Side-chain swaps in a minibinder against an archaeal DUF211 domain-containing protein

The target is a DUF211 domain-containing protein from Archaea.

Target sequence: MGNIKKLVLDVLKPHTPVIIEMAEMLSDIKRVSGVSIFLTEVDQDTEKVKVVIEGNNLKYDKVLEVIRKCGGAVHSVDAVFAGETIVHEVETPQDK

Starting binder sequence: SNEEEEMKRELIRLIRRLQRERRALEEVKRKKREEGGGDEDEEEEAEELEEEIEELQEEVQEAFQEYIEVRRRRRQQQ

Every structure, gain, loss and neutral effect described here is a computed estimate, not a measurement.

The mutant p.Arg23Ser ranks about the same as the starting binder, which remains the working design. On the binder's first helix, Arg23 only grazes target His15 and Val42, and serine still brushes Val42, so the long charged side chain appears dispensable.

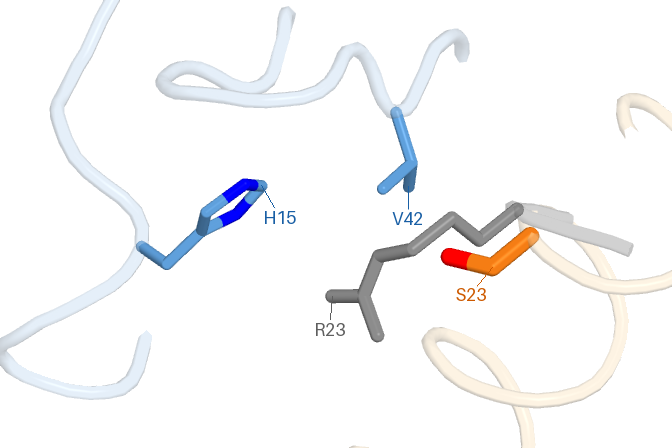
The p.Arg23Ser swap near target His15 and Val42, with the old side chain gray, the new one orange and target residues blue. In every panel, a dashed line is a polar contact in that particular model; the text follows the consensus of the predictions, so the two can differ.

With p.Gln65Ala, the binder is far less likely to bind, by the model. Gln65, on its second helix, lies lightly against target strand residues Val35 and Ser36, and the mutant cannot be placed reliably on the target. Such faint contacts do not explain so large a loss.

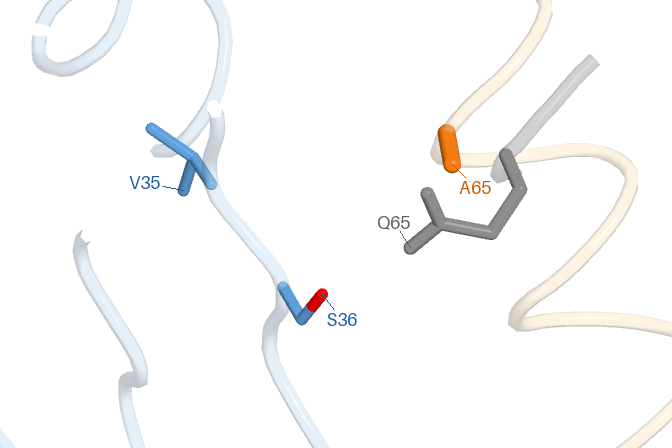
The p.Gln65Ala swap beside target Val35 and Ser36.

The pair p.Lys29Arg/p.Gln65Ala underperforms the working design in silico. Binder position 29, in the first helix, makes no lasting target contact as lysine or arginine, and Ala65 gives up the glutamine's light touch on the strand. Since the alanine also does poorly alone, it is the likelier cause.

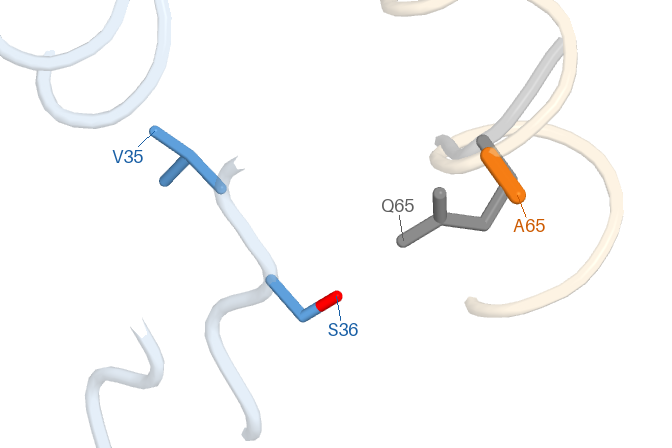
The p.Gln65Ala swap and target Val35 and Ser36.

For p.Arg22Ala/p.Lys32Leu, the prediction is essentially unchanged, and neither swap is kept. Arg22, in the binder's first helix, hydrogen-bonds to the backbone of target Leu39 and Thr40 and packs against both residues and Val42. Alanine retains only the Val42 contact, while binder position 32 engages the target in neither form. The arginine's hydrogen bonds seem to matter less than their appearance suggests.

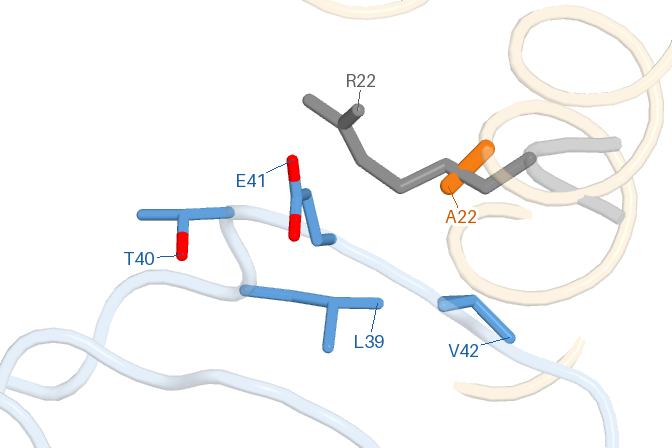
The p.Arg22Ala swap facing target Leu39, Thr40, Glu41 and Val42.

A large predicted loss follows p.Arg16Ile/p.Gln65Ile. Binder Arg16 had only skimmed target Val18, and Gln65 the nearby strand, yet no dependable complex emerges. Isoleucine is nonpolar and branches close to the backbone, which may suit these helical sites poorly, but the two effects cannot be separated.

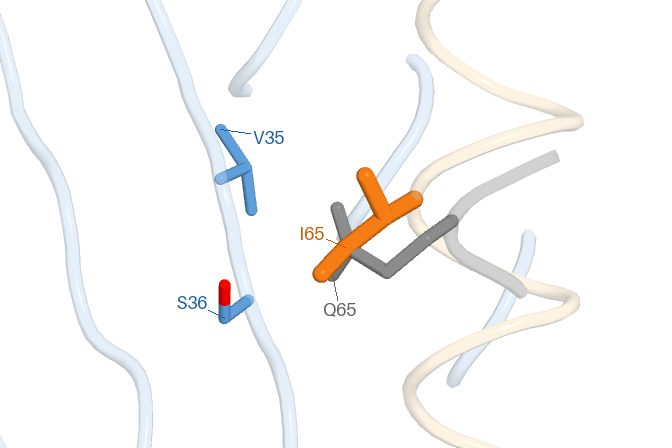
The p.Gln65Ile swap next to target Val35 and Ser36.

The mutant p.Gln65Tyr/p.Arg75Lys ranks far worse, and its position on the target is uncertain. One swap puts an aromatic ring where glutamine met the strand. The other alters the second-helix arginine that forms a salt bridge with target Asp28, keeping the charge but losing the broad guanidinium group. Either could be responsible.

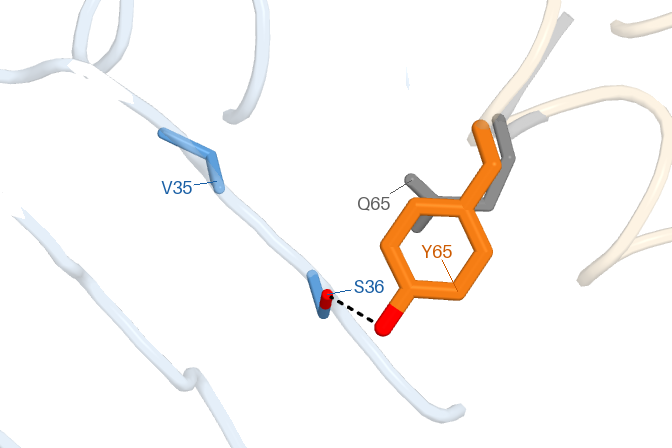
The p.Gln65Tyr swap by target Val35 and Ser36.

Combining p.Glu26Gln/p.Gln57Asn leaves the ranking about level, so the working design stands. In the binder's first helix, Gln26 brushes target Asp43 as well as the Val42 that glutamate reached, and Arg23 now rests against Val42. In the second, the shorter Asn57 loses a faint contact with target Leu39. Both sites look peripheral.

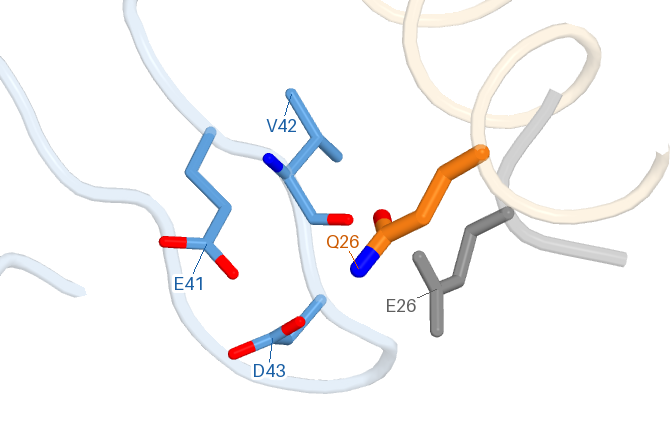
The p.Glu26Gln swap near target Glu41, Val42 and Asp43.

On its own, p.Arg22Trp underperforms badly in silico. The arginine's contacts with target Leu39, Thr40 and Val42 give way to a complex the model cannot settle on. Because alanine was tolerated here, the lost hydrogen bonds are an unlikely explanation. More plausibly, the rigid indole is too bulky to fit against the strand.

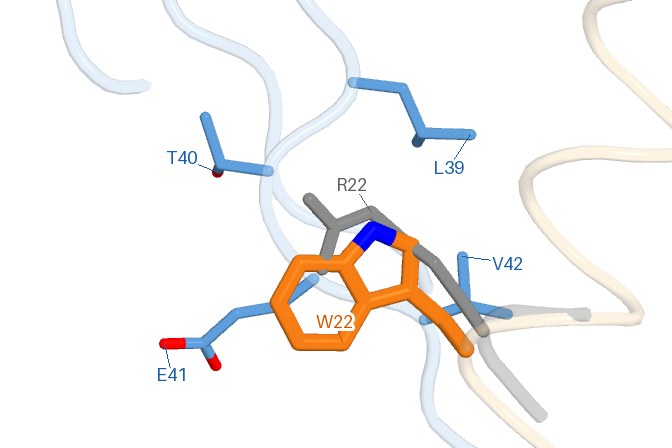
The p.Arg22Trp variant laid onto the earlier design's pose, with target Leu39, Thr40, Glu41 and Val42.

The swap p.Phe64Met brings a large predicted gain and is carried into the working design. Phe64, on the binder's second helix, lay against target Ala23, Ser36 and Ile37, where helix meets strand. Methionine reaches target Ile19 instead. Binder Ile68 now packs against target Ala23 and binder Arg71 hydrogen-bonds to target Ser27, although binder Ile12 eases away from target Ile20. A slim, flexible hydrophobic chain may let the helix seat better than the ring allows.

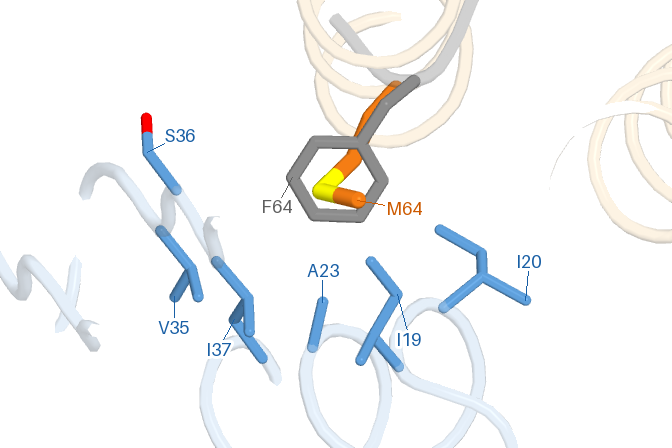
The p.Phe64Met swap among target Ile19, Ile20, Ala23, Val35, Ser36 and Ile37.

Against this new working design, p.Arg71Ile ranks far worse. Binder Arg71 lies along target Glu24, hydrogen-bonds to Ser27 and forms a salt bridge with Asp28. Isoleucine can offer this acidic helix face neither charge nor hydrogen bonds, which probably explains why no convincing binding mode is found.

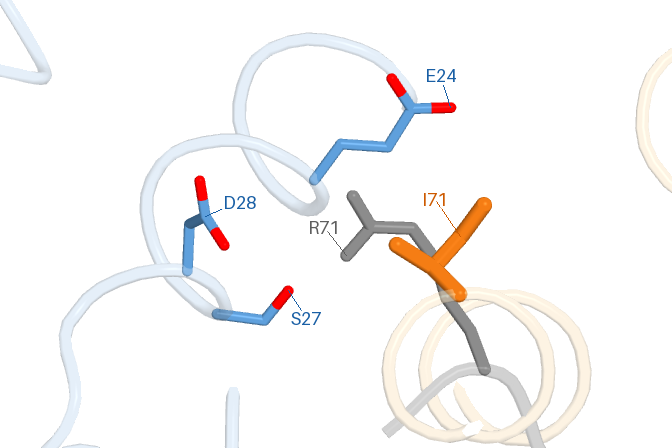
The p.Arg71Ile swap opposite target Glu24, Ser27 and Asp28.

By the model, p.Arg71Gln is also much less likely to bind, with no reliable placement. Glutamine can donate hydrogen bonds, but it is shorter than arginine and cannot form the salt bridge to target Asp28. Polarity alone seems insufficient, and the site probably calls for positive charge, reach or both.

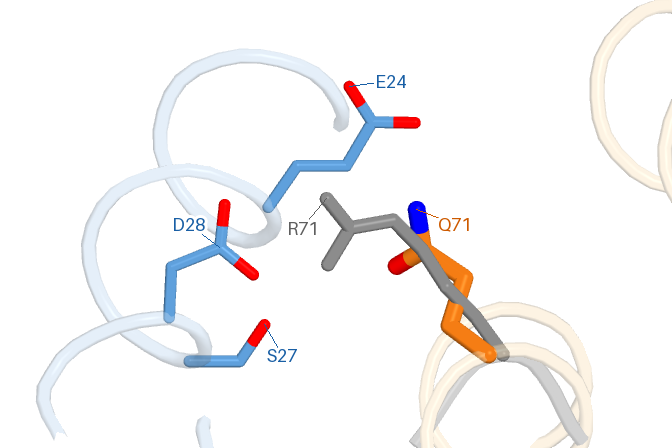
The p.Arg71Gln variant laid onto the earlier design's pose, with target Glu24, Ser27 and Asp28.

The pair p.Arg16Leu/p.Gln65His performs on a par with the working design in silico and is not retained. Binder Leu16 skims target Val18 as arginine did, and His65 loses the slight contact with target Ser36. Target Ile20 gains packing from binder Lys8 and Ile12 but loses it from Ile68. Glutamine is thus replaceable at position 65, at least in this combination and with Met64 present.

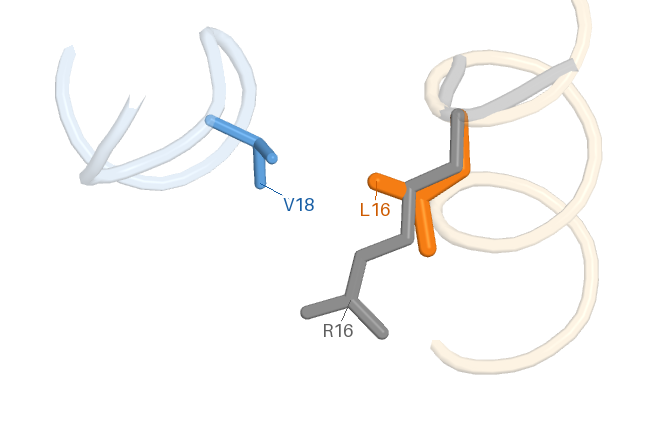
The p.Arg16Leu swap beside target Val18.

For p.Ile12Phe/p.Ile68Val, the predicted loss is large and the arrangement of the complex is unresolved. Binder Ile12 sat loosely near target Val18, Ile20 and Glu21, while Ile68 packed against Ile20, Ala23 and Glu24. Phenylalanine might crowd the first site, or valine underfill the second, but neither is tested alone.

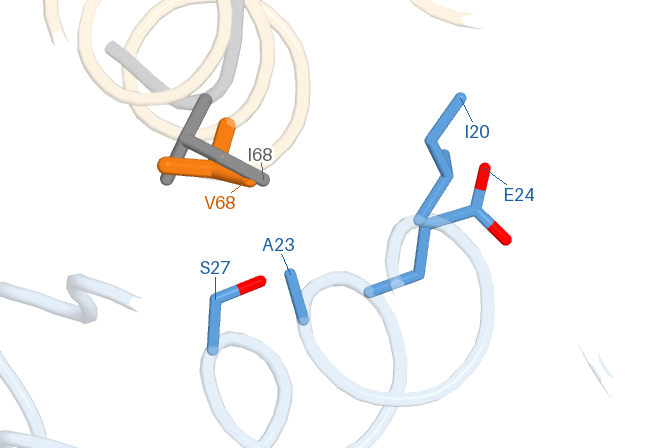
The p.Ile68Val swap facing target Ile20, Ala23, Glu24 and Ser27.

With p.Ile68Leu the ranking hardly moves, and isoleucine stays. Leucine keeps the packing against target Ala23 but not Ile20 or Glu24, and binder Arg71 loses its hydrogen bond to target Ser27. A similarly sized hydrophobic residue appears adequate, and that hydrogen bond looks optional.

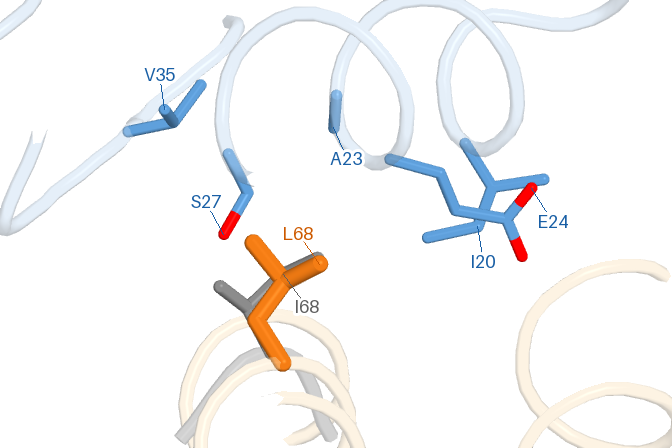
The p.Ile68Leu swap with target Ile20, Ala23, Glu24, Ser27 and Val35.

The mutant p.Glu5Met/p.Leu11Thr outperforms the working design in silico, and both first-helix swaps are carried forward. Binder position 5 has no stable target contact before or after, and the smaller, more polar Thr11 packs against target Ile20 as leucine did. Binder Arg71 again loses its bond to target Ser27. The contacts do not account for the gain, and neither swap can be credited alone.

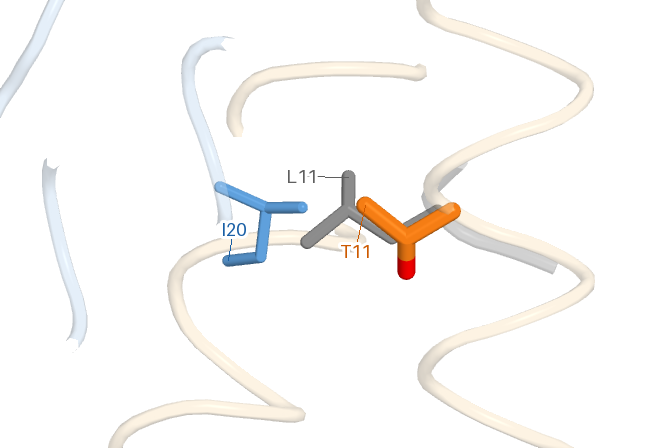
The p.Leu11Thr swap against target Ile20.

No clear predicted change results from p.Gln19Met/p.Gln65Lys, which is not adopted. In the working design, binder Gln19 hydrogen-bonds to target Glu47 and the backbone of His15, while methionine packs against His15 and Leu39 instead. Lys65 forfeits the hydrogen bond that Gln65 now makes to the target Val35 backbone, and binder Ile15 loses its packing against target Val18. The new nonpolar contacts may offset these losses.

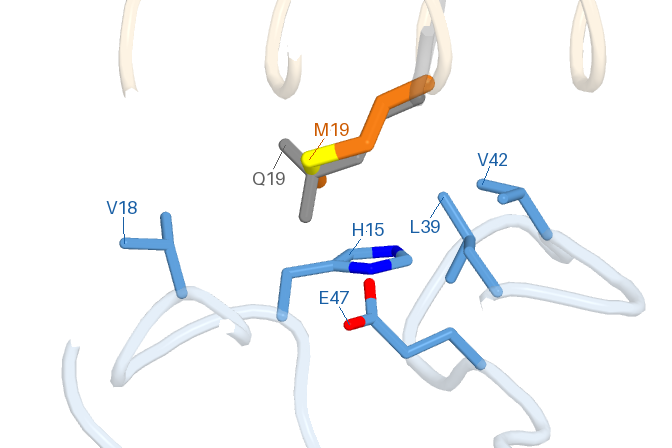
The p.Gln19Met swap among target His15, Val18, Leu39, Val42 and Glu47.

The best design overall is p.Glu5Met/p.Leu11Thr/p.Phe64Met, which ranks far better than the starting binder and has a confidently predicted interface.

Final binder sequence: SNEEMEMKRETIRLIRRLQRERRALEEVKRKKREEGGGDEDEEEEAEELEEEIEELQEEVQEAMQEYIEVRRRRRQQQ

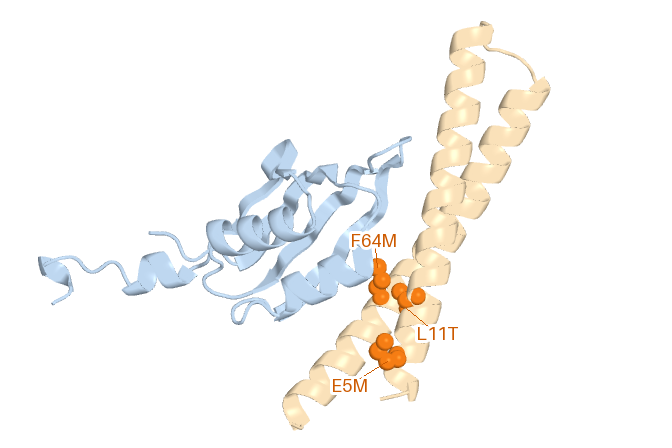
The whole final complex, with the target pale blue, the binder pale orange and side chains that differ from the start as orange spheres.

The predictions favor a binder that covers target Ile19, Ile20 and Ala23 with moderately sized, mostly nonpolar side chains, here Thr11, Ile12, Ile15, Met64 and Ile68, supported by Tyr67. Methionine is strongly preferred to phenylalanine at binder position 64, and either isoleucine or leucine serves at 68. Target Glu24 and Asp28 are met by long, positively charged residues, namely binder Lys8, Arg71 and Arg75, with the evidence strongest for Arg71.

Along the target strand, binder Leu18 packs against Leu39, Arg22 and Gln61 hydrogen-bond to the backbone, and Gln19 reaches Glu47, although positions 19 and 22 accept some nonpolar replacements in paired swaps. Position 65 fares best with a fairly long polar residue, whether glutamine or, in the combinations tried, histidine or lysine. The model argues against alanine at 65, tryptophan at 22, isoleucine or glutamine at 71, and the pairing of Phe12 with Val68.